# Designing a minibinder against a putative Se/S carrier protein

The target is the putative Se/S carrier protein-like domain-containing protein from Bacillota, possibly just one domain of it.

Target sequence: MDYYLFAARSVTHAQRMERLLSDAGISAKIRRAGATITERGCGYTLEIPRRHAARAMQACRAGGVLPVKVLFVSDDGMQEVEL

Starting binder: MSERERRKARRFDSLADKIKSDVEILRELKREIRRTGSEAARRQLRREFRIFRQRYDVEKRLLRKFVRRNLGEEALALIEEVFAAIDRELNQ

Nothing here is measured: the structures are predicted, and every effect on binding is a computational judgment of the modelled interface.

## The binder's second helix

Trial 1. What does L45→F, in helix 2 of the binder, do to the starting design?

Prediction: The modelled interaction gets much weaker. L45 only grazes target R32, yet with phenylalanine the binder has no reliable placement. The ring may be too bulky, though so slight a contact explains little. The starting design remains the template, the running best on which each trial builds.

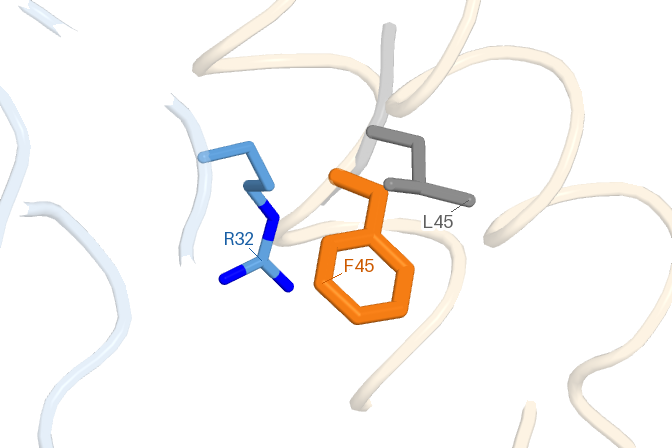
L45→F beside target R32, with the old side chain in gray, the new one in orange and the target in blue. In every panel, a dashed line is a polar contact in that particular model; some don't hold up in repeat predictions, and the text doesn't count them.

Trial 2. How does R55→N, farther along helix 2, fare?

Prediction: Predicted affinity decreases sharply. R55 forms a salt bridge with target E18. Asparagine is short and neutral, so it probably cannot replace that link, and the complex becomes uncertain.

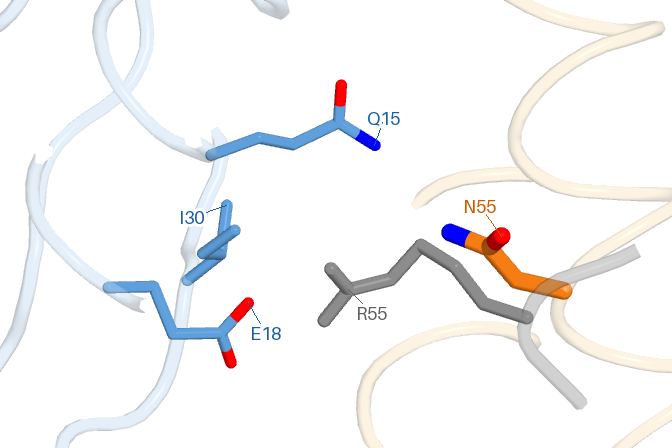
R55→N with target Q15, E18 and I30.

## Across both binder helices

Trial 3. What follows from S21→D/E28→I/L29→G, all in helix 1?

Prediction: This is a far poorer predicted binder, with no clear binding mode. In the template, S21 rests against target K29 and hydrogen-bonds to the backbone of target I30, while E28 and L29 lie against target R32. Glycine removes a packing side chain and tends to loosen helices, but any of the three mutations could be responsible.

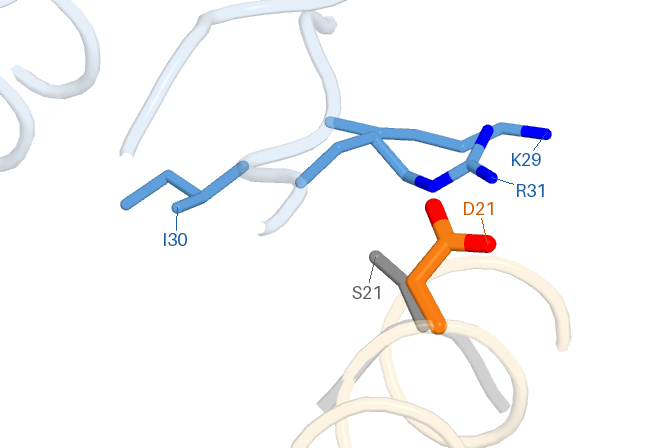
S21→D overlaid on the template's pose, with target K29, I30 and R31.

Trial 4. What is the effect of S14→P/F52→Y/R55→M?

Prediction: The set is computed to be strongly unfavorable, and the binder's position is unresolved. S14 has no lasting target contact, but proline could distort helix 1. Tyrosine adds a hydroxyl where F52 nestles against target V11, I30 and Y44, and methionine lacks the charge that pairs with target E18. Their separate costs are unknown.

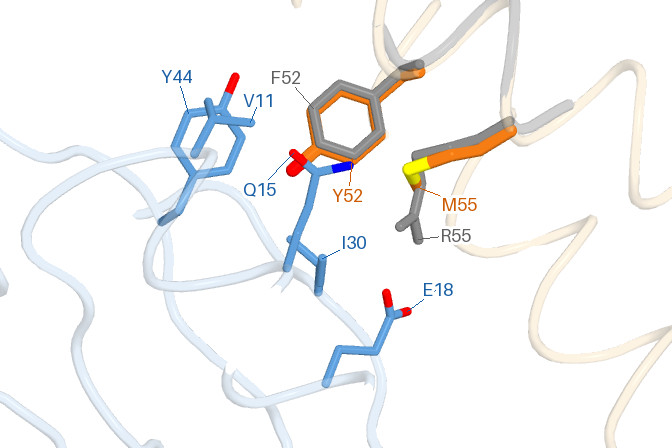
F52→Y/R55→M superimposed on the template's pose, with target V11, E18, I30 and Y44.

Trial 5. How does K18→G/E32→K/I51→L compare with the template?

Prediction: Its modelled interaction is far weaker, with no dependable arrangement. The template has salt bridges from binder K18 to target E18 and from binder E32 to target R32. Glycine deletes the first charge and lysine reverses the second. That plausibly matters more than reshaping I51 against target V11, although the trial cannot separate them.

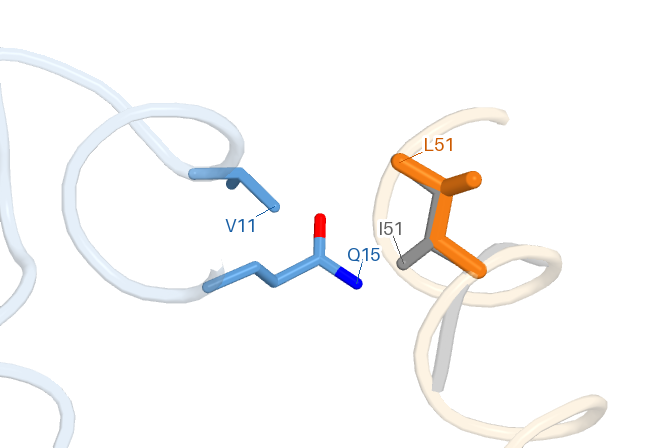
I51→L overlaid on the template's pose, with target V11 and Q15.

## Opposite the target strand from K29 to R32

Trial 6. What happens with I25→W/E32→Y/F52→Y?

Prediction: Predicted affinity decreases greatly, and no convincing complex forms. I25 sits against target I30 and R32, where tryptophan may not fit. The variant also gives up the acid that pairs with target R32 and makes the ring at 52 more polar.

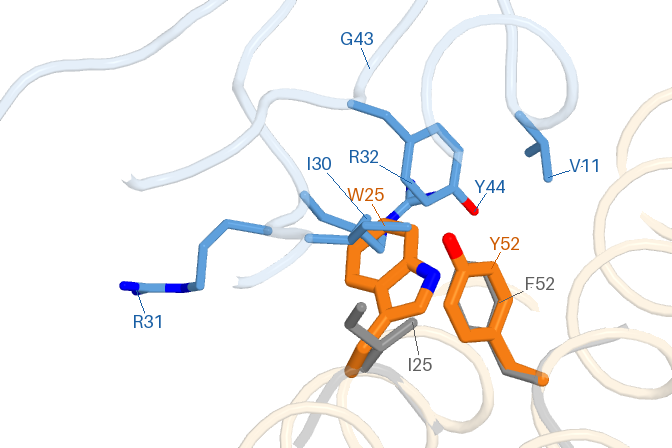
I25→W/F52→Y placed on the template's pose, with target V11, I30, R32 and Y44.

Trial 7. What does I25→W do alone?

Prediction: It is computed to be highly unfavorable. This mutation suffices to unsettle the complex without either tyrosine. The likely reason is that helix 1 runs too close to target I30 and R32 to admit an indole ring.

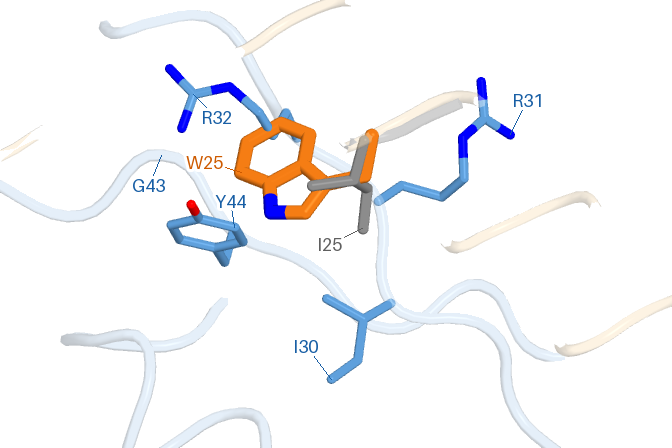
I25→W overlaid on the template's pose, with target I30, R31, R32 and Y44.

Trial 8. How does the design respond to E32→D/E48→K/R55→M?

Prediction: It becomes a much poorer predicted binder that cannot be placed reliably. Binder E32 and E48 both pair with target R32, and E48 also lies against target Y44 and hydrogen-bonds to it. Aspartate shortens one acid, lysine turns the other positive, and methionine forfeits the salt bridge to target E18. Lost charge complementarity is a reasonable explanation.

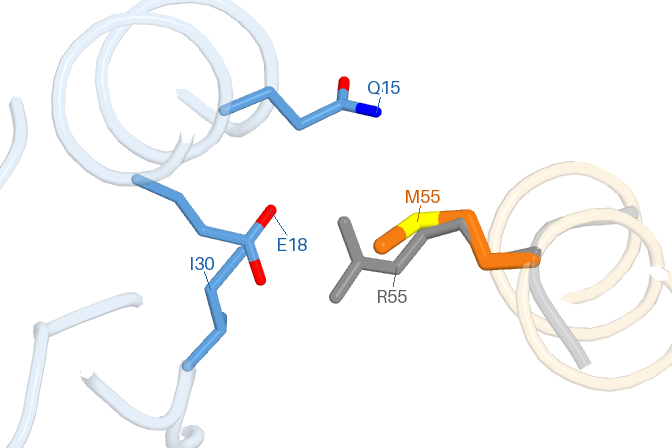
R55→M superimposed on the template's pose, with target Q15, E18 and I30.

Trial 9. What comes of S21→K/I25→R/F52→W?

Prediction: The modelled interaction gets far weaker and loses its defined geometry. S21 and I25 face a target strand carrying K29, R31 and R32, so long, positive replacements may be both crowded and repelled. Tryptophan may also overfill the space F52 occupies by target V11 and I30.

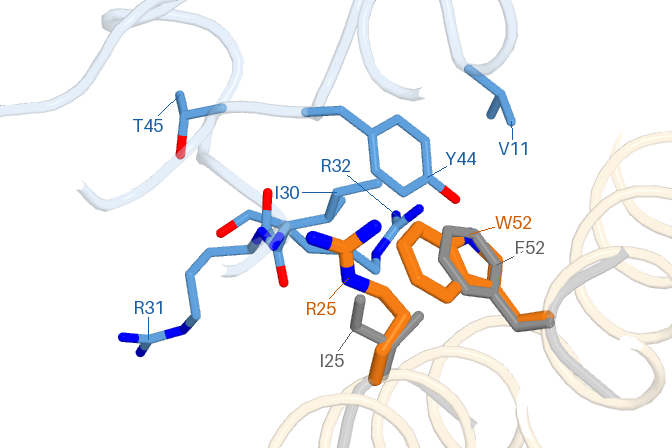
I25→R/F52→W placed on the template's pose, with target V11, I30, R31, R32 and Y44.

Trial 10. How does I25→Y fare?

Prediction: Predicted affinity decreases steeply, leaving the binding mode in doubt. Like tryptophan, tyrosine fails to stand in for isoleucine against target I30 and R32. Together these single mutations suggest that position 25 has no room for a large ring.

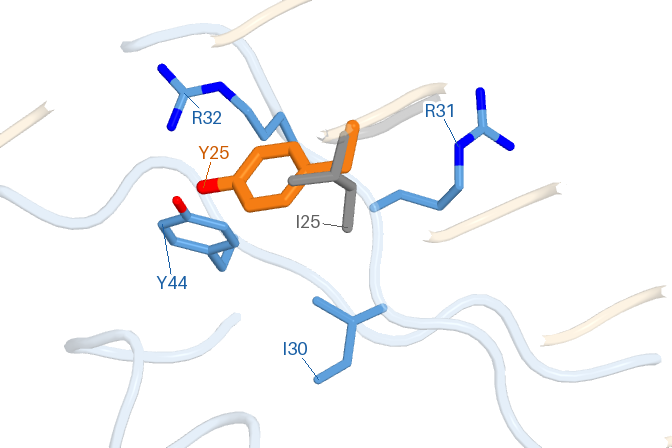
I25→Y overlaid on the template's pose, with target I30, R31, R32 and Y44.

Trial 11. What is the result of S14→Q/L29→W/E48→F?

Prediction: The variant is a far poorer predicted binder, without a settled position. Phenylalanine can reproduce neither E48's salt bridge to target R32 nor its hydrogen bond to target Y44. Tryptophan adds bulk where L29 meets that same arginine. These seem likelier causes than the mutation of S14, which makes no persistent contact.

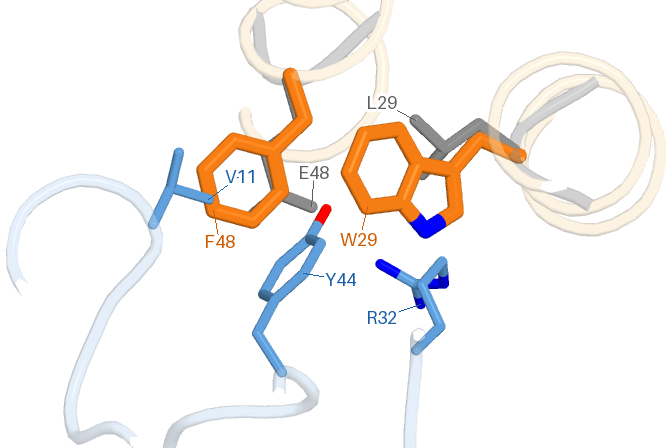
L29→W/E48→F superimposed on the template's pose, with target V11, R32 and Y44.

Trial 12. What happens with S14→D/I25→V/E59→K?

Prediction: Predicted affinity increases, and this variant becomes the template. V25 leans on target R31, whereas I25 met target I30 and R32. Positions 14 and 59 make no consistent contact before or after, and binder K18 loses its salt bridge to target E18. A smaller hydrophobic residue may seat more easily against the strand, but the contacts do not clearly explain the gain, and no single mutation can be credited.

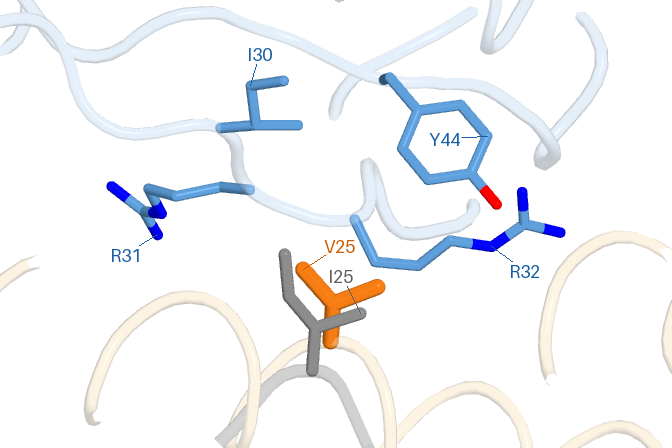
I25→V with target I30, R31, R32 and Y44.

Trial 13. What does S21→A do to this template?

Prediction: The mutation is computed to be favorable and is carried forward. A21 still touches target K29 but gives up serine's hydrogen bond to the backbone of target I30. Elsewhere, binder D14 gains a hydrogen bond to target S27. Alanine is small and favors helices, which may let helix 1 settle in a way that outweighs the lost bond.

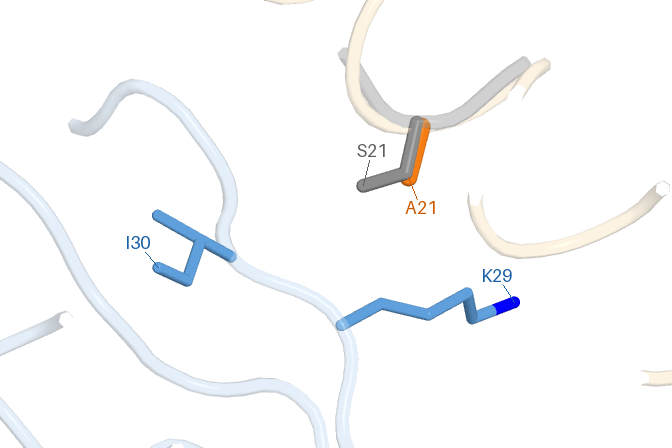
S21→A with target K29 and I30.

## The target helix around E18 and the neighboring strand

Trial 14. How does A41→R/R55→Y/V67→A, all in helix 2, compare?

Prediction: It is a poorer predicted binder, so the template stays. Y55 trades the salt bridge to target E18 for packing against target Q15 and E18, with hydrogen bonds to E18 and the Q15 backbone. Binder K59 now pairs with target E18. However, R41 brings a positive charge close to target R32, where alanine made no regular contact. Binder D14 also loses its bond to target S27, and F52 parts from target Y44. Position 67 stays out of steady contact. Repulsion at 41 is a plausible but unproven cause.

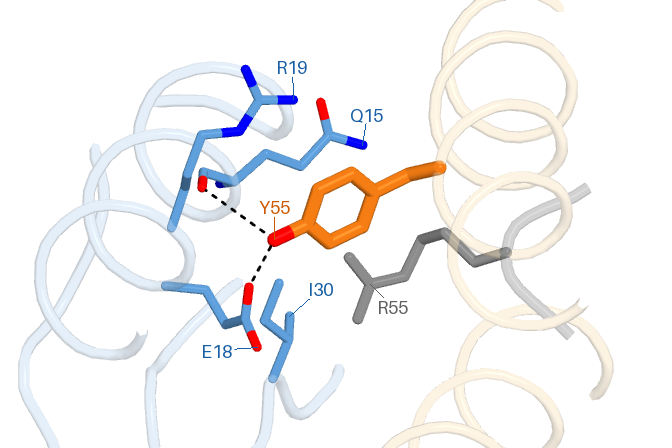
R55→Y with target Q15, E18, R19 and I30.

Trial 15. What follows from D17→W/V25→N/L45→W?

Prediction: The modelled interaction gets much weaker, and no trustworthy complex emerges. D17 and L45 only brush target K29 and R32, respectively, but a light contact need not mean room for tryptophan. Asparagine also puts a polar amide where V25 lies against target R31.

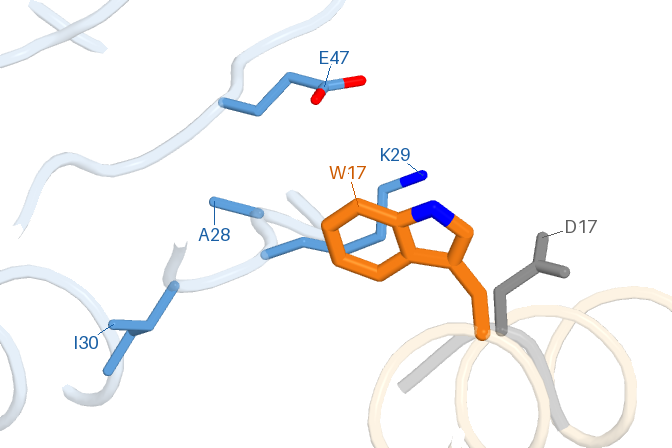
D17→W overlaid on the template's pose, with target A28, K29, I30 and E47.

Trial 16. What is the effect of A21→E/F52→W/R55→K?

Prediction: The combination is computed to be very unfavorable, with the binder's placement uncertain. Glutamate could in principle pair with target K29, but may be too long for alanine's spot. Tryptophan enlarges the ring against target V11 and I30, and lysine keeps the charge facing target E18 with less reach than arginine. The cause is not isolated.

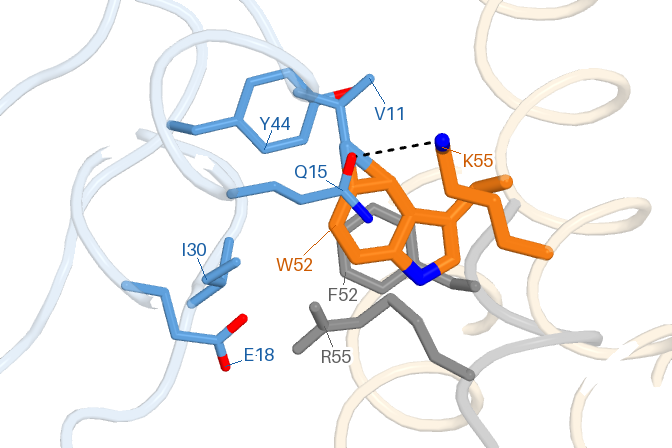
F52→W/R55→K with target V11, Q15, E18, I30 and Y44.

Trial 17. How does V25→W/L29→Y/R55→N fare?

Prediction: Predicted affinity decreases markedly, and the complex is poorly defined. Tryptophan at 25 and asparagine at 55 were each damaging alone in the starting design, so crowding near target R31 and a lost salt bridge to target E18 are likely. Whether tyrosine could replace L29 against target R32 remains open.

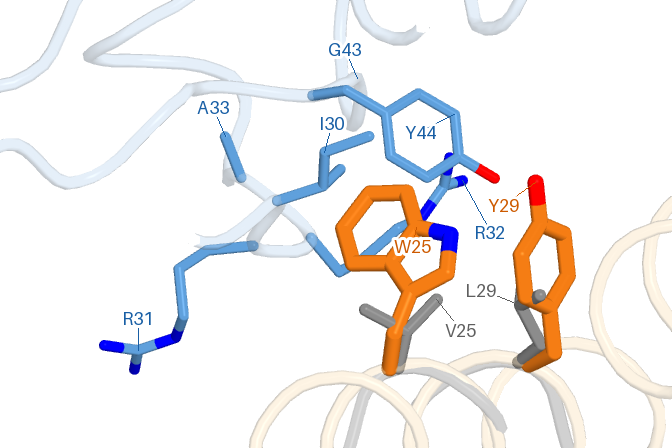
V25→W/L29→Y placed on the template's pose, with target I30, R31, R32 and Y44.

Trial 18. What comes of K18→A/E28→W/R55→Y?

Prediction: The result is a much poorer predicted binder with no clear orientation. In the template, K18 just skims target S27 and A28, E28 rests on target R32, and R55 pairs with target E18. Since Y55 allowed a defined complex in trial 14, suspicion falls on the bulk and lost charge at 28, or on removing the lysine.

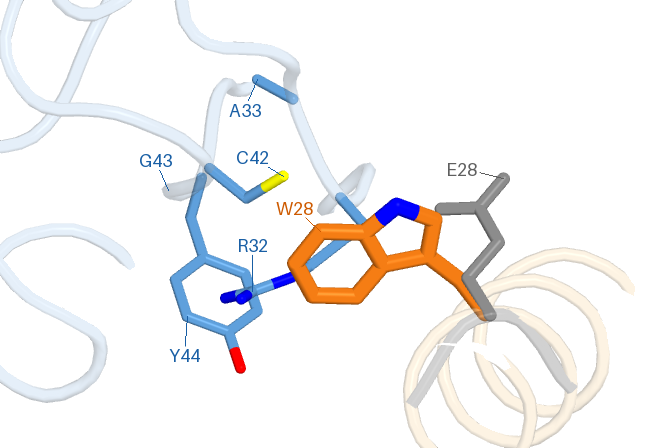
E28→W superimposed on the template's pose, with target R32, A33, C42, G43 and Y44.

Trial 19. What happens with D22→A/R55→Y/L62→R?

Prediction: The modelled interaction gets stronger, and all three mutations are kept. In place of arginine's salt bridge, Y55 lies across target Q15, E18 and I30 and hydrogen-bonds to E18. Binder K18 and K59 both gain salt bridges to that glutamate, with K18 also packing against it, while F52 loses touch with target Y44. Positions 22 and 62 have no stable target contact before or after. The lysines may take over charge pairing while tyrosine adds packing. Still, Y55 also appears in two poorer variants, so its companions may matter, perhaps by making the binder more positive near target E18.

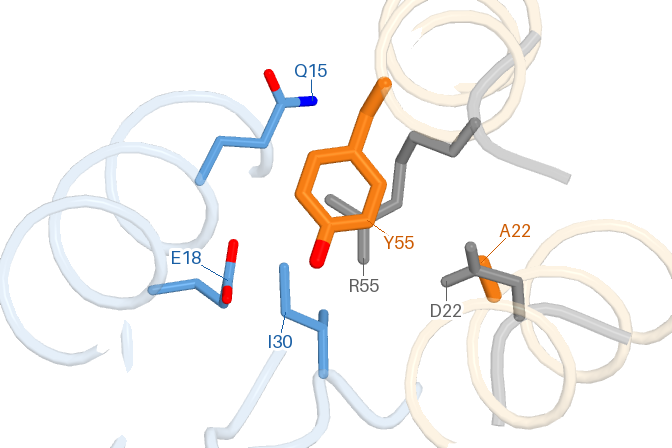
D22→A/R55→Y with target Q15, E18 and I30.

## The whole interface

The best design overall comes from trial 19 and is a far better predicted binder than the start, with a confidently modelled interface. It carries S14→D/S21→A/D22→A/I25→V/R55→Y/E59→K/L62→R.

Final binder: MSERERRKARRFDDLADKIKAAVEVLRELKREIRRTGSEAARRQLRREFRIFRQYYDVKKRRLRKFVRRNLGEEALALIEEVFAAIDRELNQ

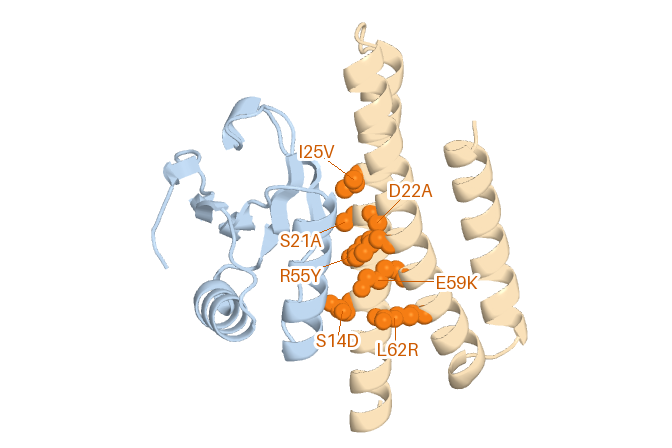
The final complex, with the target in pale blue, the binder in pale orange and side chains that differ from the start as orange spheres.

Along the target strand, the predictions favor compact binder side chains: alanine at 21 against target K29, and valine at 25 against target R31 and Y44. Aspartate at 14 adds a hydrogen bond to target S27. Around target R32, they favor keeping binder E32 and E48 for salt bridges and E28 and L29 for packing, with E48 also bonding to target Y44.

On helix 2, the favored designs keep hydrophobic I51 on target V11 and F52 on target V11 and I30. Target E18 appears to want a positive partner, either binder R55 or, in the best design, K18 and K59 with tyrosine packing at 55.

The clearest things to avoid, each tested alone, are tryptophan or tyrosine at 25, phenylalanine at 45 and asparagine at 55. More tentatively, because these came only in combinations, the predictions also disfavor positive charges near target R32, charged residues at 21, larger rings at 52, bulky aromatics at 28 or 29, and proline or glycine within helix 1.